# A nanobody against the strand edge and flanking helices of a EutP/PduV protein

The nanobody covered an exposed β-strand edge and two neighbouring helices on its target, a EutP/PduV family microcompartment system protein from Streptococcus. This surface offered backbone hydrogen bonds, a hydrophobic patch and a charged rim. All structures and outcomes here are computed predictions, untested by experiment.

Target sequence: MRKRLLLIGPSDEENIKLLYFLENNTSLHIRPSIMYYDKTILFPSTYLRSPWMKKHLIAMQQNANCVLMLASCKSQRGIYSPNFAKAFRVPSIGVILYDETQLEERVSDCKMELINAGVDEIVELNLKNSVECNRFLQKIRLDDKEGSS

Starting nanobody, numbered sequentially along the chain: EVQLVESGGGVVQPGGSLRLSCAASGFTLRTNNMYWYRQAAGIERELIASIFTDGNTYYVDSVKGRFTISRDNSENTMYLQMNSLRAEDTGLYYCAKPKVSGIIRLRGPDDPDDVWGQGTLVTVSS

Predicted structure:
Amino acid sequence: MRKRLLLIGPSDEENIKLLYFLENNTSLHIRPSIMYYDKTILFPSTYLRSPWMKKHLIAMQQNANCVLMLASCKSQRGIYSPNFAKAFRVPSIGVILYDETQLEERVSDCKMELINAGVDEIVELNLKNSVECNRFLQKIRLDDKEGSS
Amino acid sequence: EVQLVESGGGVVQPGGSLRLSCAASGFTLRTNNMYWYRQAAGIERELIASIFTDGNTYYVDSVKGRFTISRDNSENTMYLQMNSLRAEDTGLYYCAKPKVSGIIRLRGPDDPDDVWGQGTLVTVSS
């Protein structure tokens, strides 16, 4: 049976952009609660600021295939404490959504936040670049061919 | 022909120093984020130091204050100055450039699509 990707991040706007890409569906019903979709579990951004909900996140991630941790390059304030991702028992992938208008310095800061948080990998992803998108989907194994992993 | 070649490893006593080199060919170092990784026996490869295109650097806590990453853009070579070496610094040291745009592996199995050198061995023993 296929496990879902657990998606977390500080910006609901960016989280939803990645969700639509992962689910290949822009008509999804979004609520301000933990939502289960075909391929993804969306964790509300406001829950990341609650110590109580962080404990719940750690309990949930065990049932996920991996944790996708977005960092927002449009915000000057980080959200992840150092070593945050080291509590996970499944792979964690930091994701930076970018476009050609992003400042390199801001992208570098997002990269450092995710490194300090202890993610296993970082992917810089332009959702308008089909080559990057296809490589990302293959890396996280969303094509679900043969059902094994 | 993108290549990275590490050198400068060797055997050193605790408290000693080594300077590692990473010679790059087939691309320009200055326009790329570049990384040093370390792999001890039986442990996954870990990021230890980074130098970004804007000149900023990052170090993990275990090496901060002891190691210094730098680059010489005229020689297209990156360096890792390692001071106050300890037994736990023993390992195979790699320089790296992600081949796929924007992917950085921080630990876990090697990604065959990244550009890695073959590594240079550092042994710290009394």
């Amino acid at each position: 049976m296929r496990k879902r990707l657990l998606l977390i991040g500080p910006s609901d706007e960016e989280n939803i952009k990645l969700l639509y890409f992962l689910e290949n569906n822009t008509s999804l019903h979004i609520r301000p609660s933990i939502m289960y979709y075909d391929k993804t579990i969306l964790f509300p951004s406001t829950y990341l600021r609650s110590p109580w909900m962080k404990k719940h996140l750690i309990a949930m991630q065990q049932n996920a295939n991996c944790v996708l941790m977005l960092a927002s390059c449009k915000s000057q304030r980080g959200i992840y404490s150092p070593n945050f991702a080291k509590a996970f028992r499944v792979p964690s992938i930091g994701v930076i959504l970018y476009d050609e208008t992003q400042l390199e310095e801001r992208v570098s800061d997002c990269k450092m936040e995710l490194i300090n948080a202890g993610v296993d990998e970082i992917v810089e992803l332009n959702l308008k670049n089909s080559v990057e998108c296809n490589r990302f989907l293959q890396k996280i194994r969303l094509d679900d061919k043969e059902g094994s992993s | 022909e993108v290549q990275l070649v590490e050198s400068g490893g060797g055997v050193v006593q605790p408290g000693g120093s080594l300077r590692l080199s990473c010679a790059a060919s087939g691309f320009t170092l200055r326009t790329n984020n570049m990384y040093w990784y370390r792999q001890a026996a039986g442990i996954e490869r870990e990021l230890i130091a980074s130098i970004f295109t804007d000149g900023n650097t990052y170090y993990v806590d275990s090496v901060k204050g002891r190691f210094t990453i730098s680059r010489d853009n005229s020689e297209n070579t990156m360096y890792l100055q390692m001071n106050s070496l300890r037994a736990e610094d023993t390992g195979l040291y790699y320089c790296a450039k992600p081949k796929v745009s924007g992917i950085i592996r921080l630990r876990g199995p090697d990604d065959p699509d990244d550009v890695w050198g073959q590594g240079t061995l550092v042994t710290v023993s009394s």

Binder CDR3 residues Gly102 to Arg107 ran along target Asp120 to Glu124, pairing backbone to backbone. Binder Phe52 and Tyr58 in CDR2, with framework Leu47, covered the target helix bearing Lys111, Met112 and Ile115.

## The CDR3 strand and the CDR2 aromatics

The first variant, S101G with I104L, was expected to weaken the complex. Binder Ser101 had no steady partner, while Ile104 lay against target Lys111 and Ile122. No reliable pose emerged, so contacts could not explain the loss, and the starting design remained the running best.

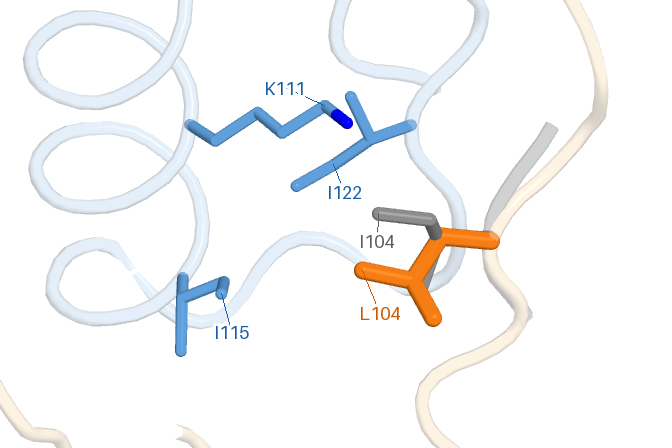
I104L near target Lys111, Ile115 and Ile122, with the old side chain gray, the new one orange and target residues blue. In every panel, a dashed line is a polar contact in that particular model; the text goes by what most predictions agree on, which may be fewer bonds.

Variant G102K with I104N gave a large predicted loss in affinity. Binder Gly102 had hydrogen-bonded to the backbone of target Glu124. The variant could not be placed with confidence, but lysine may have crowded the strand, while asparagine put a polar group against target Ile122.

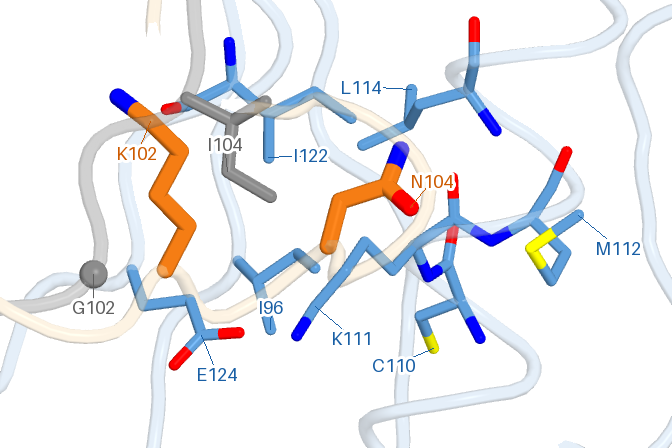
I104N and G102K laid onto the earlier pose, near target Lys111, Ile122 and Glu124.

For Y58W, S101G and I104L, modelled binding improved, making this the running best. Binder Trp58 kept the tyrosine's packing on target Met112 and Ile115 and its hydrogen bond to Asn116, a job suited to a broad ring with an NH donor. Binder Leu104 held target Ile122 but no longer packed against Lys111, and binder Gly101 only grazed the surface. Binder Val100 lost its packing on target Arg135, which binder Lys99 now approached. Since the CDR3 pair alone had lost ground, Y58W apparently made the difference in this background.

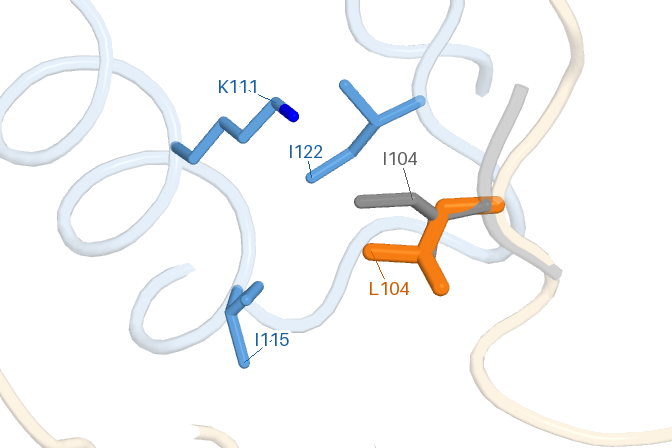
I104L beside target Lys111, Ile115 and Ile122.

With F52Y, K99A and V100P in place, predicted binding was far weaker than for the running best. Binder Phe52 had rested on target Ser108, Lys111 and Met112, with binder Lys99 and Val100 near target Arg135. A buried hydroxyl or a proline-constrained loop could have been responsible, but there was no dependable pose to check.

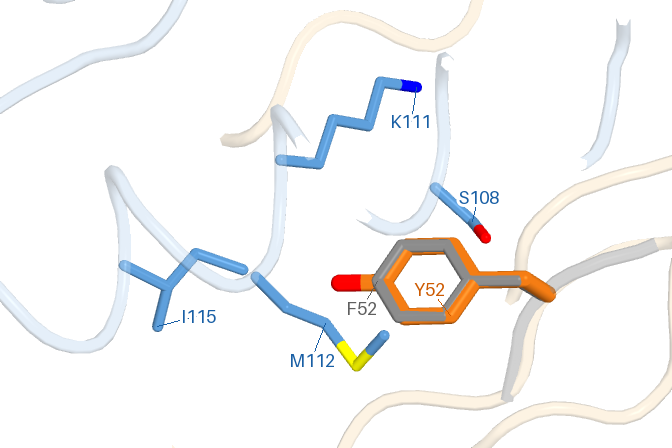
F52Y laid onto the earlier pose, among target Ser108, Lys111, Met112 and Ile115.

G101S with L104I was expected to weaken the complex greatly. These reversions replaced the binder's lightly touching glycine and its leucine on target Ile122, leaving only Y58W, and the pose became uncertain. The tryptophan and the CDR3 pair thus seemed to depend on each other, for reasons the contacts did not reveal.

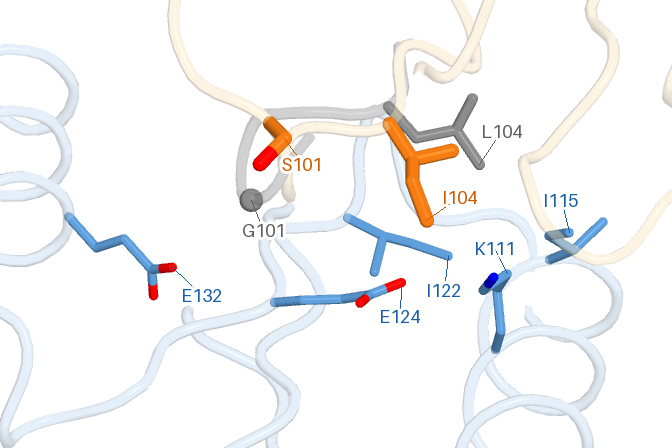
L104I and G101S with target Lys111, Ile122, Glu124 and Glu132.

Variant D54N with L106F showed a large computed loss in affinity. Binder Asp54 had hydrogen-bonded to target Ser108, and binder Leu106 had nestled among target Ile115, Val119 and Ile122. No convincing pose remained; perhaps phenylalanine was too bulky for that hollow between helix and strand.

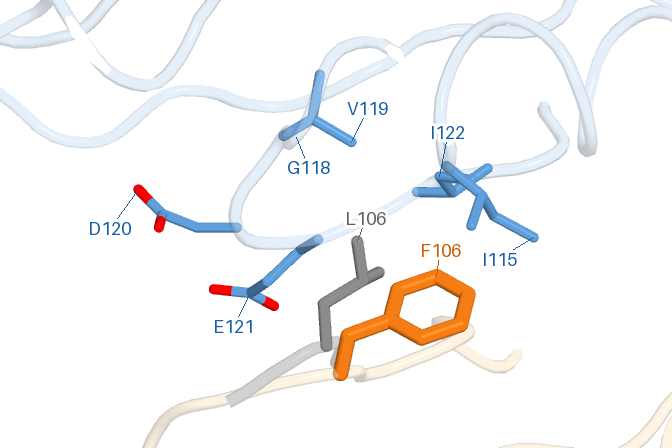
L106F among target Ile115, Val119, Asp120 and Ile122.

For D54Q with G102Y, predicted binding deteriorated sharply, and no pose could be trusted. The longer glutamine may have missed target Ser108, while tyrosine required room where binder Gly102 had skimmed target Glu124 and Arg135.

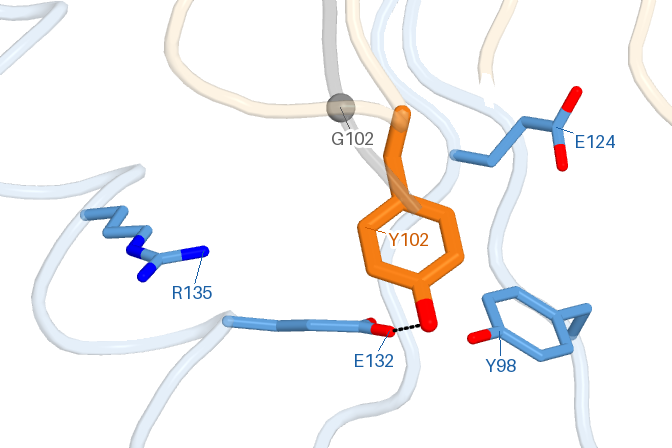
G102Y near target Tyr98, Glu124, Glu132 and Arg135.

## The charged rim and the hydrophobic centre

With N33D and K99A in place, binding was predicted to be stronger, and both were carried forward. In CDR1, binder Asn33 had only brushed target Lys111, whereas Asp33 formed a salt bridge with it, despite lying near target Glu124. Binder Ala99 removed a positive charge beside target Arg135, which now paired with binder Asp111, and binder Arg107 regained a salt bridge to target Asp120. Better charge matching at either site could have explained the gain.

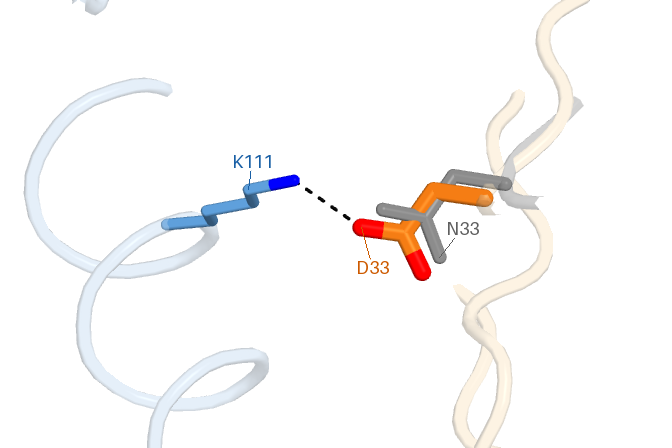
N33D beside target Lys111.

Together, N56A, W58T and L106R were expected to weaken the complex severely. Binder Ala56 lost the asparagine's hydrogen bond to target Ser108, and binder Thr58 kept target Met112 but gave up Ile115 and Asn116. Binder Arg106 abandoned the leucine's hydrophobic contacts for a salt bridge with target Asp120, which binder Arg107 lost. That exchange probably did little to repay the missing packing.

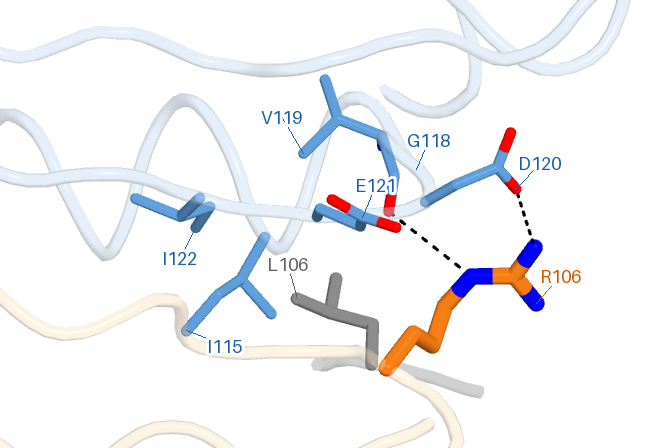
L106R with target Ile115, Val119, Asp120 and Ile122.

Variant I103S with P112R brought a large predicted loss in affinity. Binder Ile103 had lain on target Val123 and Arg135; the serine instead hydrogen-bonded to the backbone of target Ile122 in a different pose. Binder position 112 had no steady contact before or after, so lost isoleucine packing seemed the likelier cause.

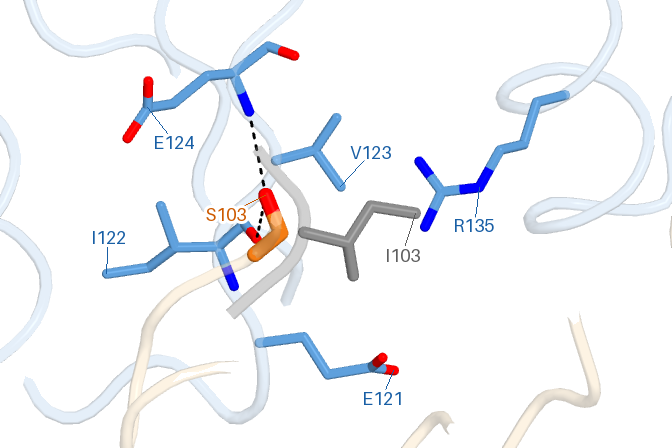
I103S near target Ile122, Val123 and Arg135.

For N56R with D114M, modelled binding improved, giving a new running best. Binder Arg56 traded the hydrogen bond to target Ser108 for a salt bridge with Asp109 and a hydrogen bond to the Glu105 backbone. A long cation plausibly suited this acidic end of the helix. Binder Met114 made no steady contact, though an indirect contribution remained possible. Elsewhere, binder Asp113 paired with target Lys139 while nearing Glu121, and target Arg135 regained packing from binder Val100 but lost its bridge to binder Asp111.

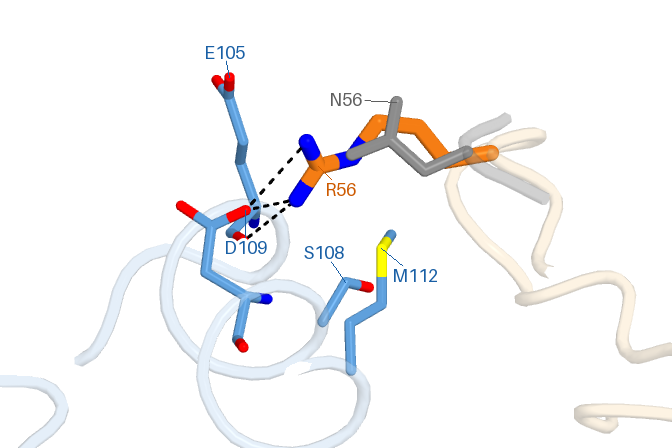
N56R with target Glu105, Ser108, Asp109 and Met112.

## CDR3 over target Val123 and Arg135

With I103S and P112R placed in this new background, predicted binding was far weaker. Binder Ile103 had by now been touching target Glu121, Val123, Arg135 and Lys139. No reliable pose was found, and serine was presumably too small and polar to cover the valine and the aliphatic stems around it.

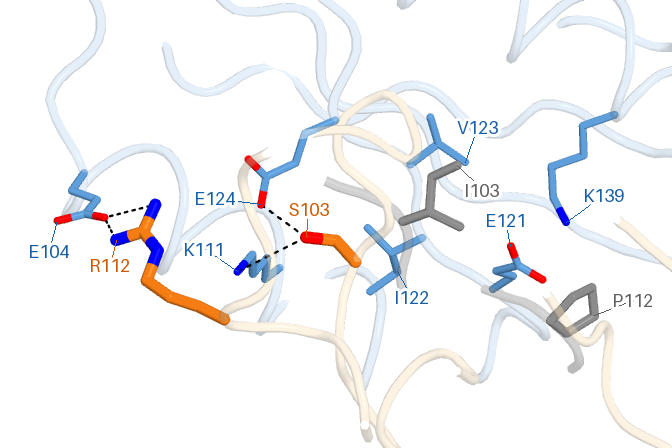
I103S and P112R with target Glu121, Val123, Glu124 and Lys139.

P98V, V100P and I103S were expected to weaken the complex markedly. The pose changed, with binder Ser103 hydrogen-bonding to target Lys111 and Glu124, away from the isoleucine's site. Binder Pro100 lost the valine's contact with target Arg135, and binder position 98 had no steady partner either way. The new polar bonds apparently did not compensate.

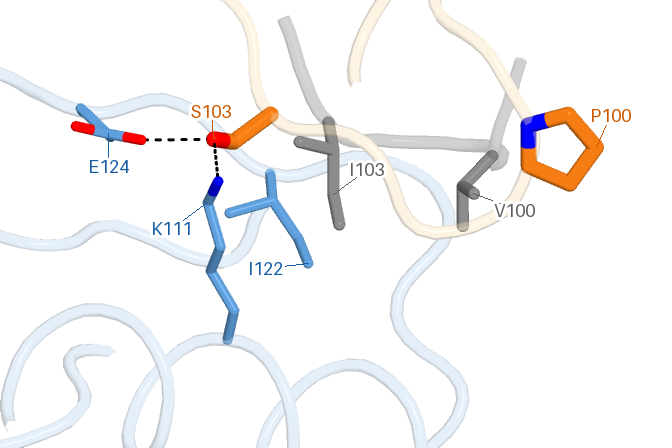
I103S and V100P near target Lys111, Ile122 and Glu124, with the old binder laid onto the new pose.

The variant combining P98L, V100P and I103V showed a large computed loss in affinity. Binder Val103 kept most of the isoleucine's partners, but neither it nor Pro100 held target Arg135, and binder Leu98 added no contact. Binder Gly102 also lost its backbone bond to target Glu124, and binder Leu106 lost some packing, suggesting a disturbance along the whole strand.

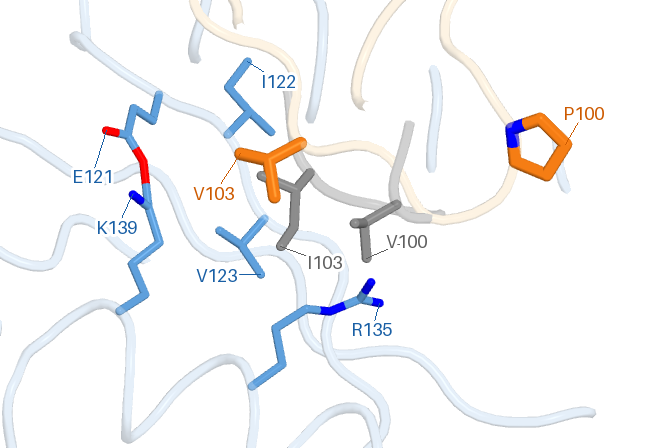
I103V and V100P with target Glu121, Val123, Arg135 and Lys139.

For V100P with I103S, predicted binding deteriorated steeply, leaving no credible pose. Both replaced side chains had leaned on target Arg135, and keeping binder Pro98 did not rescue the pair.

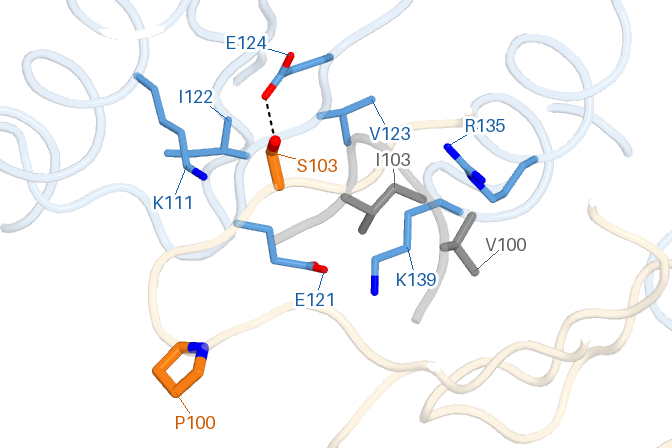
I103S and V100P near target Val123, Arg135 and Lys139.

With R30S and I103S in place, modelled binding was much weaker than for the running best. The pose was uncertain, but binder Arg30 in CDR1 had made no steady contact, again pointing to the loss of Ile103.

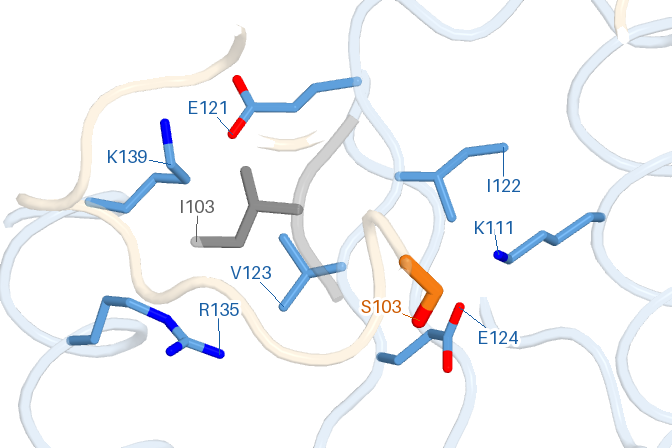
I103S laid onto the earlier pose, among target Glu121, Val123, Arg135 and Lys139.

## Polar contacts on the flanking helices

D54R, R56H and L104M were expected to leave the complex about as stable as before, and were not carried forward. Binder Arg54 took over the salt bridge to target Asp109, while binder His56 settled on target Met112. Binder Met104 kept the backbone bond to target Ile122 without the leucine's packing, and binder Asp33 and Thr53 gained hydrogen bonds to target Ser108. Gains and losses seemed to cancel.

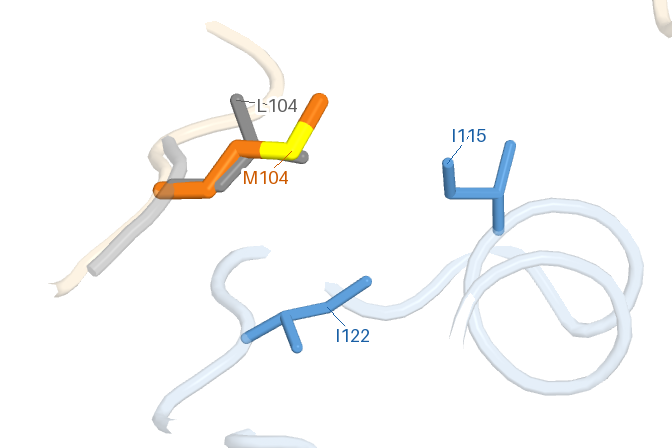
L104M beside target Ile115 and Ile122.

Variant Y35W with D113K gave a predicted loss in affinity. Binder Tyr35 had scarcely reached target Lys111, whereas the tryptophan packed against target Ile115. However, binder Lys113 forfeited the salt bridge to target Lys139 and sat near target Arg135, while binder Ile103 and Leu106 each lost some packing. The charge reversal may have outweighed the added aromatic contact.

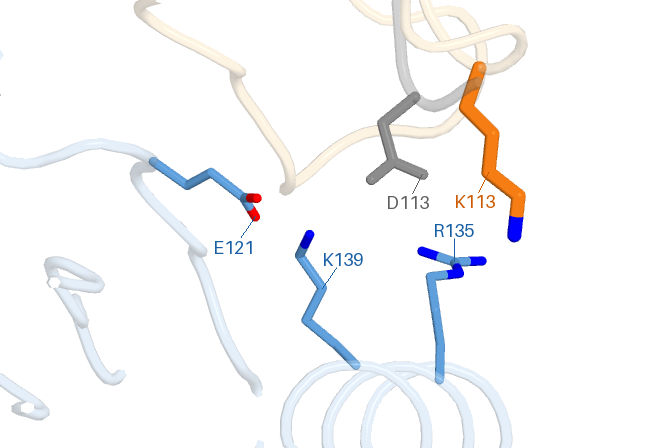
D113K near target Glu121, Arg135 and Lys139.

## The whole interface

The best design carried N33D, N56R, Y58W, K99A, S101G, I104L and D114M, and was predicted to bind far better than the start.

Its sequence: EVQLVESGGGVVQPGGSLRLSCAASGFTLRTNDMYWYRQAAGIERELIASIFTDGRTWYVDSVKGRFTISRDNSENTMYLQMNSLRAEDTGLYYCAKPAVGGILRLRGPDDPDMVWGQGTLVTVSS

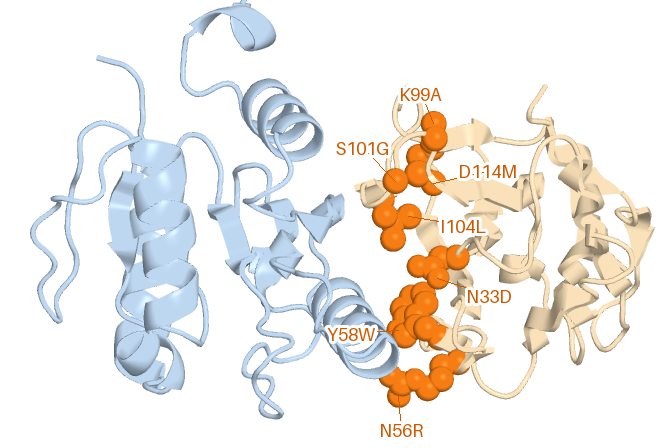
The whole final complex, with the target pale blue, the binder pale orange and side chains that differ from the start as orange spheres.

The predictions favored a CDR3 whose backbone paired with target Asp120, Ile122 and Glu124, with glycine at binder position 102 and aliphatic side chains at 103, 104 and 106. Binder Ile103 covered target Val123, and binder Leu106 filled the hollow beside target Ile115. Over target Met112 they favored binder Phe52 and Trp58, the latter together with Gly101 and Leu104. At the rim they favored complementary charge: binder Asp33 facing target Lys111, a CDR2 arginine reaching target Asp109, binder Asp113 facing target Lys139, and no lysine beside target Arg135.

They disfavored variants with proline at binder position 100, bulk at 102, serine at 103, asparagine at 104, or phenylalanine or arginine at 106. Those mutations always came with others, so the blame on each is an inference, best supported for I103S.